# Side-chain chemistry of a nanobody against a helix-turn-helix domain protein

A surface that mixes hydrocarbon with charged and polar groups poses a double problem: a binder must cover the nonpolar parts closely while compensating the polar ones for the water they lose. The helix-turn-helix domain protein of *Methanobrevibacter woesei* presented such a surface, spread over helices, loops and a short strand. All structures and outcomes here were computed, not measured, and real binding may differ.

Target sequence: MTISKTIIEKNSVKKNHETLNTIILGKKGAETTVRIIDLLFKRPLNINQIAEQLGMHYNTASYHVNLLLESKLIKKEGGNYGAIYLPAKLLKENIHTYNKLKAELLKK

Starting nanobody (VHH) sequence: EVQLVESGGGVVQPGGSLRLSCAASGFTLIFDIMSWVRQAPGKGPEWVSRINLDSDTIYYADSVKGRFTISRDNSKNTLYLQMNSLRPEDTALYYCARWTVLLGRFHSSSQGTLVTVSS

The two are predicted to dock like this:
Amino acid sequence: MTISKTIIEKNSVKKNHETLNTIILGKKGAETTVRIIDLLFKRPLNINQIAEQLGMHYNTASYHVNLLLESKLIKKEGGNYGAIYLPAKLLKENIHTYNKLKAELLKK
Amino acid sequence: EVQLVESGGGVVQPGGSLRLSCAASGFTLIFDIMSWVRQAPGKGPEWVSRINLDSDTIYYADSVKGRFTISRDNSKNTLYLQMNSLRPEDTALYYCARWTVLLGRFHSSSQGTLVTVSS
């Protein structure tokens, strides 16, 4: 018997956790996060630059960036003005595993 | 095939301790958020604990705080739940579940491990 993802995550939200609950992404959403990560491996960028380079709306880029921050896959540097994002230490230290998961995601 | 297999359940008296394990096969846990969920007889599933990718970001349900400790050993692909000061209301079938952000997948095991706390 498979327990519903929604039920599991609802129980955690009620306790005023200071971190956002992880939002469950479909394959398309996961591909978007991988595109962002790959871009950030090339150089640190702010959200406007990410949105522009990937051809998406600012709010879409912001949504995925915040998901990646919550998941600890990327980190934020800089103050409230002009923040830039880059891969987190966990991701950099495990690049081989990241590449394997990316390959699995892109397999049809 | 991706599998999650729980073990470590059993019958224990109130105040006792158990350590549950959840062994993962077919994937690595390094980029997974892991959770323990339990289901008592005649009740719906209740979330117990969550451990994020960094292993330092940990959450517990109020009913288990101070008594249960979640941990993970990514080198062994294993999630743990140390349960101390067990009470009869902790009696349940315990499941582990994974969320893989990079694949957009959520999966929980189908078997679970039974914990019975009884005099």

Residues were numbered sequentially along each chain, without an antibody numbering scheme. Each trial made substitutions in the baseline, the best nanobody up to that point.

## 1. D54->N/F106->I

D54->N/F106->I gave a poorer predicted binder and was dropped. In the baseline, binder D54 lay against target K72, and binder F106 against target S4, K5 and I8. The variant could not be placed reliably, so the loss of either a charge beside lysine or an aromatic ring could have been responsible.

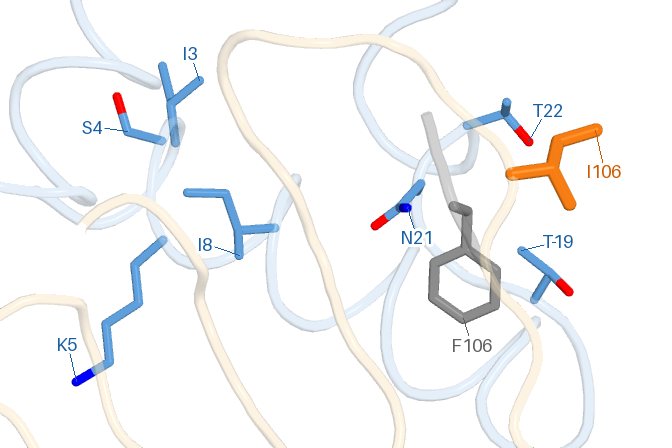
F106->I near target S4, K5 and I8, with the old side chain gray, the new one orange and target residues blue. Throughout, dashed lines are the polar contacts of just the one model drawn; some don't hold up in repeat predictions, and the text doesn't count them.

## 2. S108->N

S108->N was predicted to be harmless but brought no gain, so serine stayed. Its hydrogen bond to the backbone of target I3 gave way to asparagine packing against the same residue, apparently an even exchange.

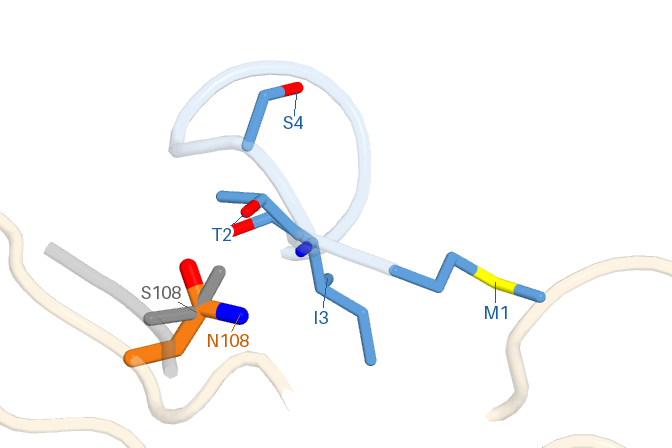
S108->N beside target M1, T2, I3 and S4.

## 3. L103->R/F106->L

L103->R/F106->L was predicted to weaken binding and was rejected. Binder L103 had touched target L101, E104 and L105. Arginine might have suited the glutamate but hardly the two leucines, and binder position 106 simultaneously lost its ring. No dependable pose emerged to test either explanation.

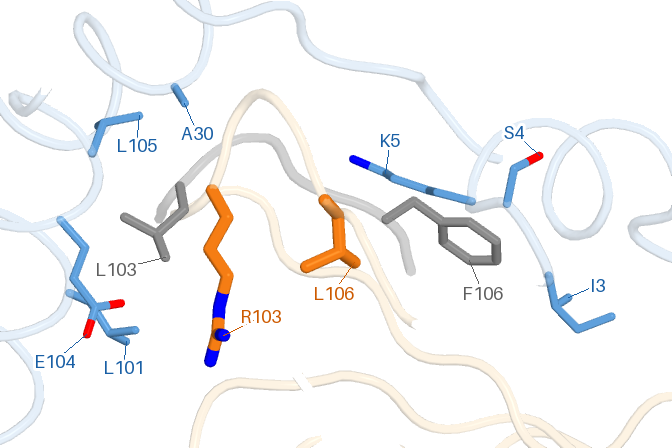
L103->R/F106->L with target S4, K5, L101, E104 and L105.

## 4. I30->V/G104->P/F106->I

The combination I30->V/G104->P/F106->I was predicted to be harmful, leaving the baseline unchanged. Binder I30 had rested against target L90 and N94, while binder G104 grazed target L25, G26 and A30. Valine shortened one side chain, proline restricted the backbone and isoleucine replaced a ring, but the uncertain pose left their effects unresolved.

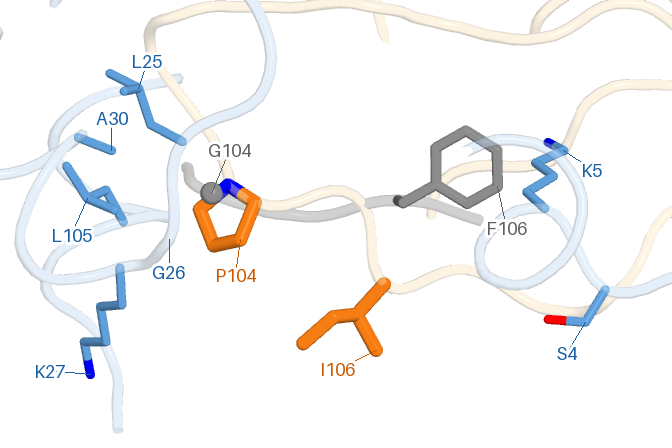
G104->P and F106->I with target S4, K5, L25, G26 and A30.

## 5. V101->F/L102->Y

V101->F/L102->Y produced a poorer predicted binder and was discarded. Binder V101 had lightly touched target A30 and L73, and binder L102 sat among target L73, Y98 and L101. Two adjacent aromatic rings may have been too bulky, although no reliable pose confirmed this.

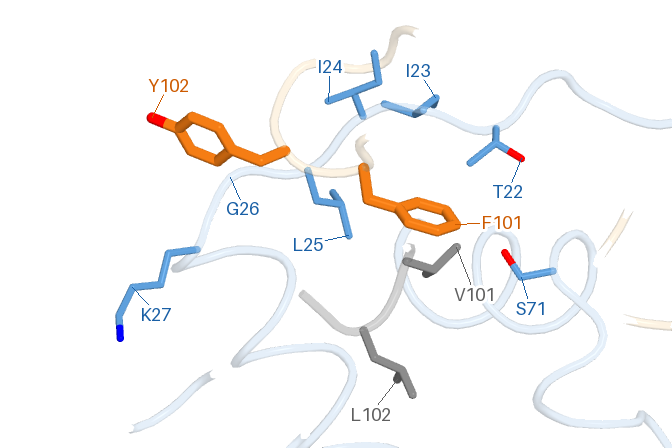
V101->F/L102->Y laid onto the baseline pose, with target T22 to K27 and S71.

## 6. L29->I/L103->R/G104->Q

Binding was predicted to weaken with L29->I/L103->R/G104->Q, and none was kept. Binder L29 had no consistent target partner. As in trial 3, arginine replaced a leucine facing target L101 and L105, a plausible cost, but three simultaneous changes and an unsettled pose prevented attribution.

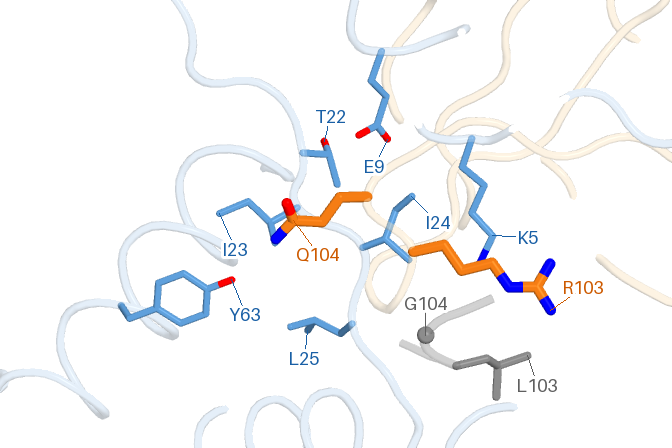
L103->R and G104->Q superimposed on the baseline pose, with target K5, E9, T22 to L25 and Y63.

## 7. F31->E/W99->H/V101->Q

F31->E/W99->H/V101->Q was predicted to be harmful and was set aside. Binder F31 had nestled among target L73, L90, L91, N94, T97, Y98 and L101, while binder W99 covered target I23 and I24. All three substitutions added polarity against largely nonpolar surface. The variant's position was uncertain, but burying glutamate among leucines would be expected to cost heavily.

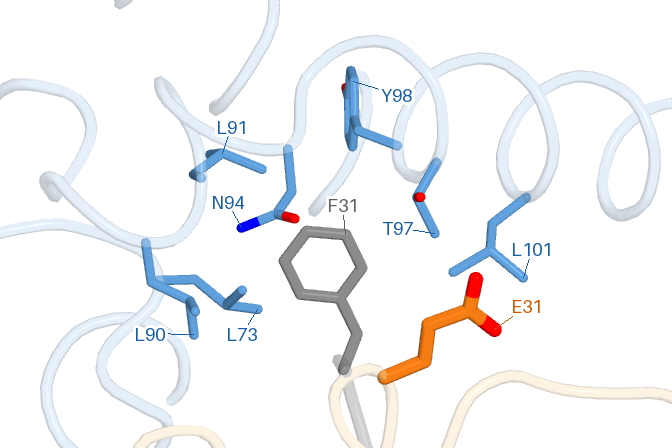
F31->E laid onto the baseline pose, among target L73, L90, L91, Y98 and L101.

## 8. Y59->N

Y59->N left predicted binding about the same and was not adopted. Tyrosine had contacted target H17 and hydrogen-bonded to target T19, whereas asparagine bonded to target N16. Binder N52 also gained a hydrogen bond to the target E70 backbone, and binder S108 gained packing against target I3. The ring therefore seemed dispensable.

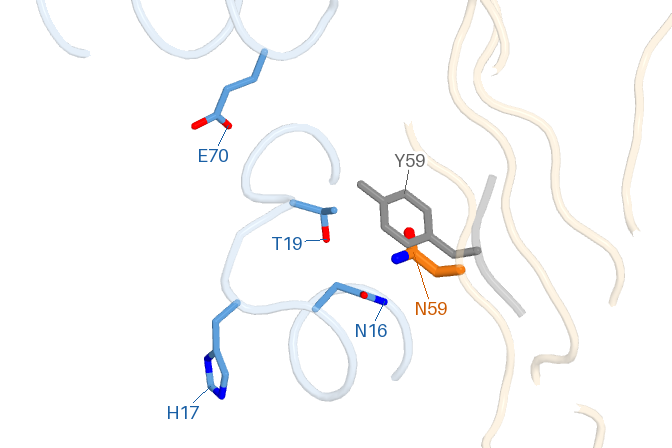
Y59->N with target N16, H17, T19 and E70.

## 9. L102->W

L102->W alone made a poorer predicted binder, so leucine was retained. It had fitted against target L73, Y98 and L101, whereas the tryptophan variant lacked a trustworthy pose. Since both residues are hydrophobic, size or shape was the likelier difficulty, consistent with trial 5.

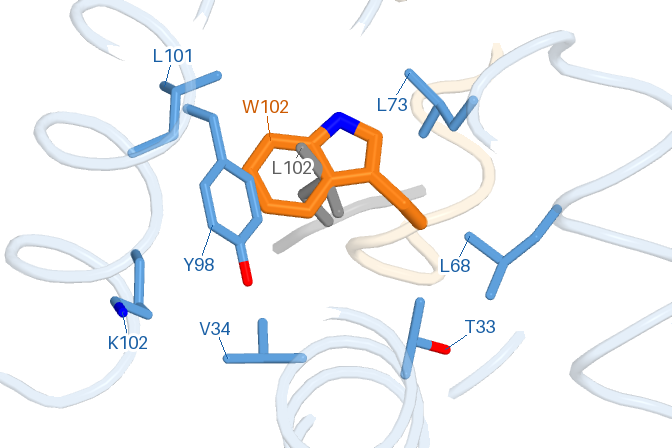
L102->W amid target T33, L68, L73, Y98 and L101.

## 10. L53->H

L53->H was predicted to strengthen binding and entered the baseline. Leucine had contacted target S71, L73 and L90, while histidine only brushed L90. The pose shifted, however, and target E70 gained packing from binder I33, a salt bridge from binder R50 and a hydrogen bond to its backbone from binder N52.

In exchange, binder F31 lost target L101, binder W47 lost target N11, and binder R105 lost its salt bridge to target E104. The benefit probably arose from this rearrangement, since histidine itself touched so little.

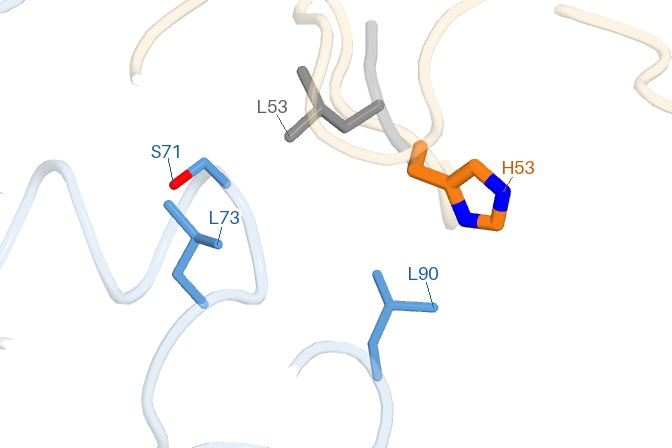
L53->H beside target S71, L73 and L90.

## 11. H53->P/G104->R/F106->L

H53->P/G104->R/F106->L yielded a far poorer predicted binder and was rejected. Binder H53 and G104 had made only glancing contacts, while binder F106 lay against target I8. No reliable pose explained the decline, although every earlier variant lacking that phenylalanine had also fared poorly.

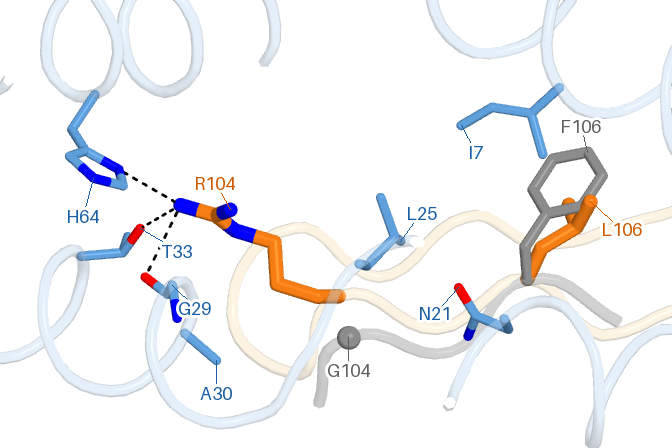
G104->R and F106->L with target I7, N21, L25, T33 and H64.

## 12. I30->N/T57->H/L103->Y

I30->N/T57->H/L103->Y was predicted to weaken binding greatly, and the baseline stood. Binder I30 had met target L90 and N94, binder T57 target E70, and binder L103 target L101. Polarity at the first position or bulk at the others may have disturbed the fit, but the modelled complex was too uncertain to tell.

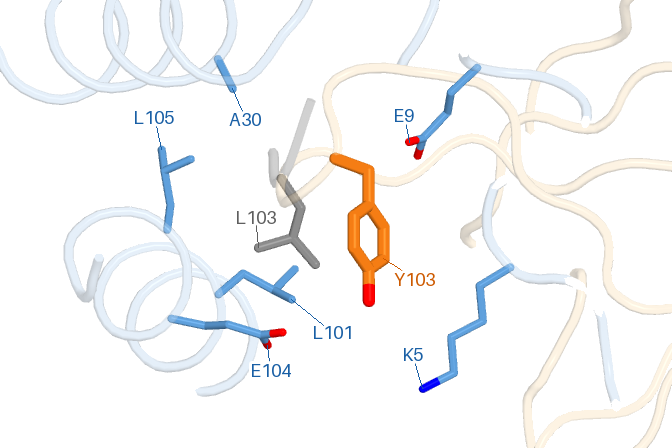
L103->Y overlaid on the baseline pose, with target A30, L101, E104 and L105.

## 13. N52->T/H53->P/G104->Q

N52->T/H53->P/G104->Q gave a better predicted binder, and all three were carried forward. Binder position 52 exchanged its contacts with target E70 for packing against target K72, and proline settled against target S71, K72 and L90. Where glycine had skimmed the surface, binder Q104 formed a backbone-to-backbone hydrogen bond with target L25, bonded to the target G29 backbone and lay against target G29 and A30.

The pose shifted again. Binder F31 regained target L101, binder W47 reached target K5, and binder T57 left target E70 to hydrogen-bond with target K72. Together these gains apparently outweighed the lost salt bridges of binder R50 and D54 to target E70 and K72, respectively. Both the proline and the glutamine had appeared in rejected variants, suggesting that accompanying substitutions mattered.

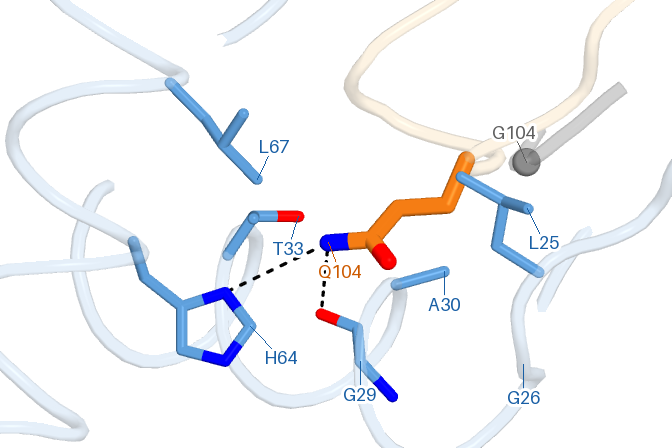
G104->Q with target L25, G29, A30, T33 and H64.

## 14. F106->L

On its own, F106->L was predicted to be very harmful and was discarded. Phenylalanine had contacted target I8 while its backbone hydrogen-bonded to that of target I23. Leucine offered the same backbone groups yet gave no dependable pose, suggesting that the ring helped hold this segment against the target strand. Its removal may also have contributed to the outcomes of trials 1, 3, 4 and 11.

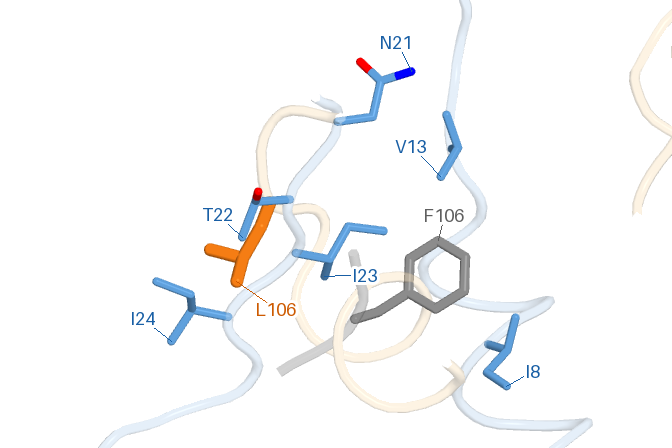
F106->L laid onto the baseline pose, with target I8 and N21 to I24.

## 15. T100->S/Q104->R

T100->S/Q104->R was predicted to be helpful and became the baseline. Binder position 100 had no persistent target contact before or after. Arginine preserved the glutamine's interactions and added hydrogen bonds to target T33 and H64. Elsewhere, binder W47 gained target E9 and binder W99 gained target S4, while binder V101 lost target L68. Arginine's reach and multiple hydrogen-bond donors offered the likeliest explanation, although an indirect effect of serine was not excluded.

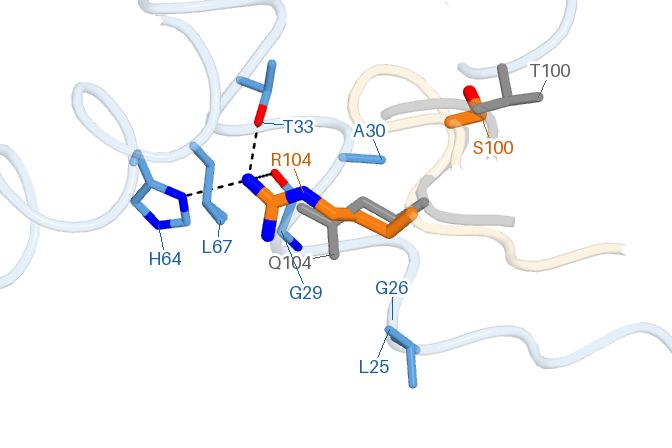
T100->S/Q104->R with target L25, G29, A30, T33 and H64.

## 16. L102->I/R104->E/R105->Y

Predicted binding weakened sharply with L102->I/R104->E/R105->Y, which was not kept. Isoleucine retained target L73 and Y98 and added target L101, while tyrosine retained target I24 and added target T22. Glutamate still hydrogen-bonded to target L25, T33 and H64, but no longer to the target G29 backbone. These modest differences did not explain so large a decline. Removing two positive charges and adding a negative one may have mattered.

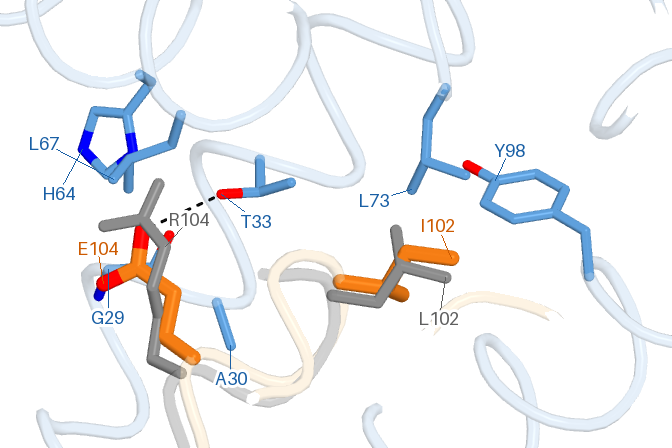
L102->I and R104->E with target G29, T33, H64, L73 and Y98.

## The resulting design and the preferences of the site

The best design came from trial 15 and carried N52->T/L53->P/T100->S/G104->R relative to the start. It was a far better predicted binder than the starting nanobody, with moderate confidence in its modelled interface.

Final sequence: EVQLVESGGGVVQPGGSLRLSCAASGFTLIFDIMSWVRQAPGKGPEWVSRITPDSDTIYYADSVKGRFTISRDNSKNTLYLQMNSLRPEDTALYYCARWSVLLRRFHSSSQGTLVTVSS

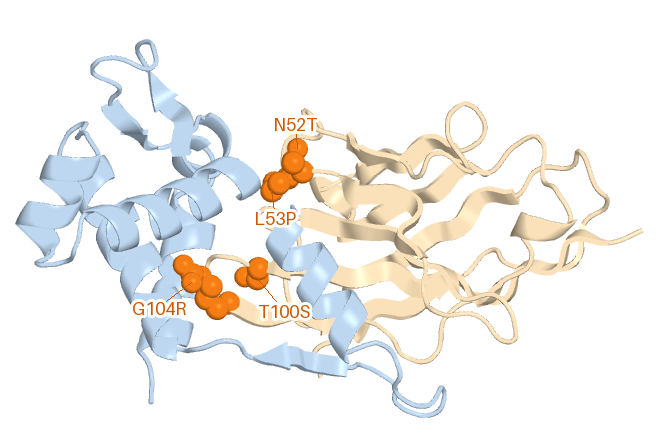
The final complex, with the target pale blue, the binder pale orange and side chains that differ from the start as orange spheres.

The predictions favored a hydrophobic core, with binder F31 among target L73, L90, L91, Y98 and L101, and aliphatic side chains at binder positions 101 to 103. Single substitutions gave the clearest support to binder F106, against target I8 and I23, and binder L102, against target L73 and Y98.

Around this core they favored, on evidence from combined substitutions, a long hydrogen-bond donor at binder position 104, where arginine reached target G29, T33 and H64. They also favored compact residues at binder positions 52 and 53 near target S71 and K72, with binder D56 and T57 supplying that lysine's polar partners. Binder positions 59 and 108 tolerated asparagine in the starting design.

The predictions argued against replacing the binder F106 ring with an aliphatic group or enlarging binder L102 to an aromatic residue. Less directly, they disfavored polar groups at binder positions 30 and 31, arginine or tyrosine at 103, and a shift toward negative charge at 104 and 105.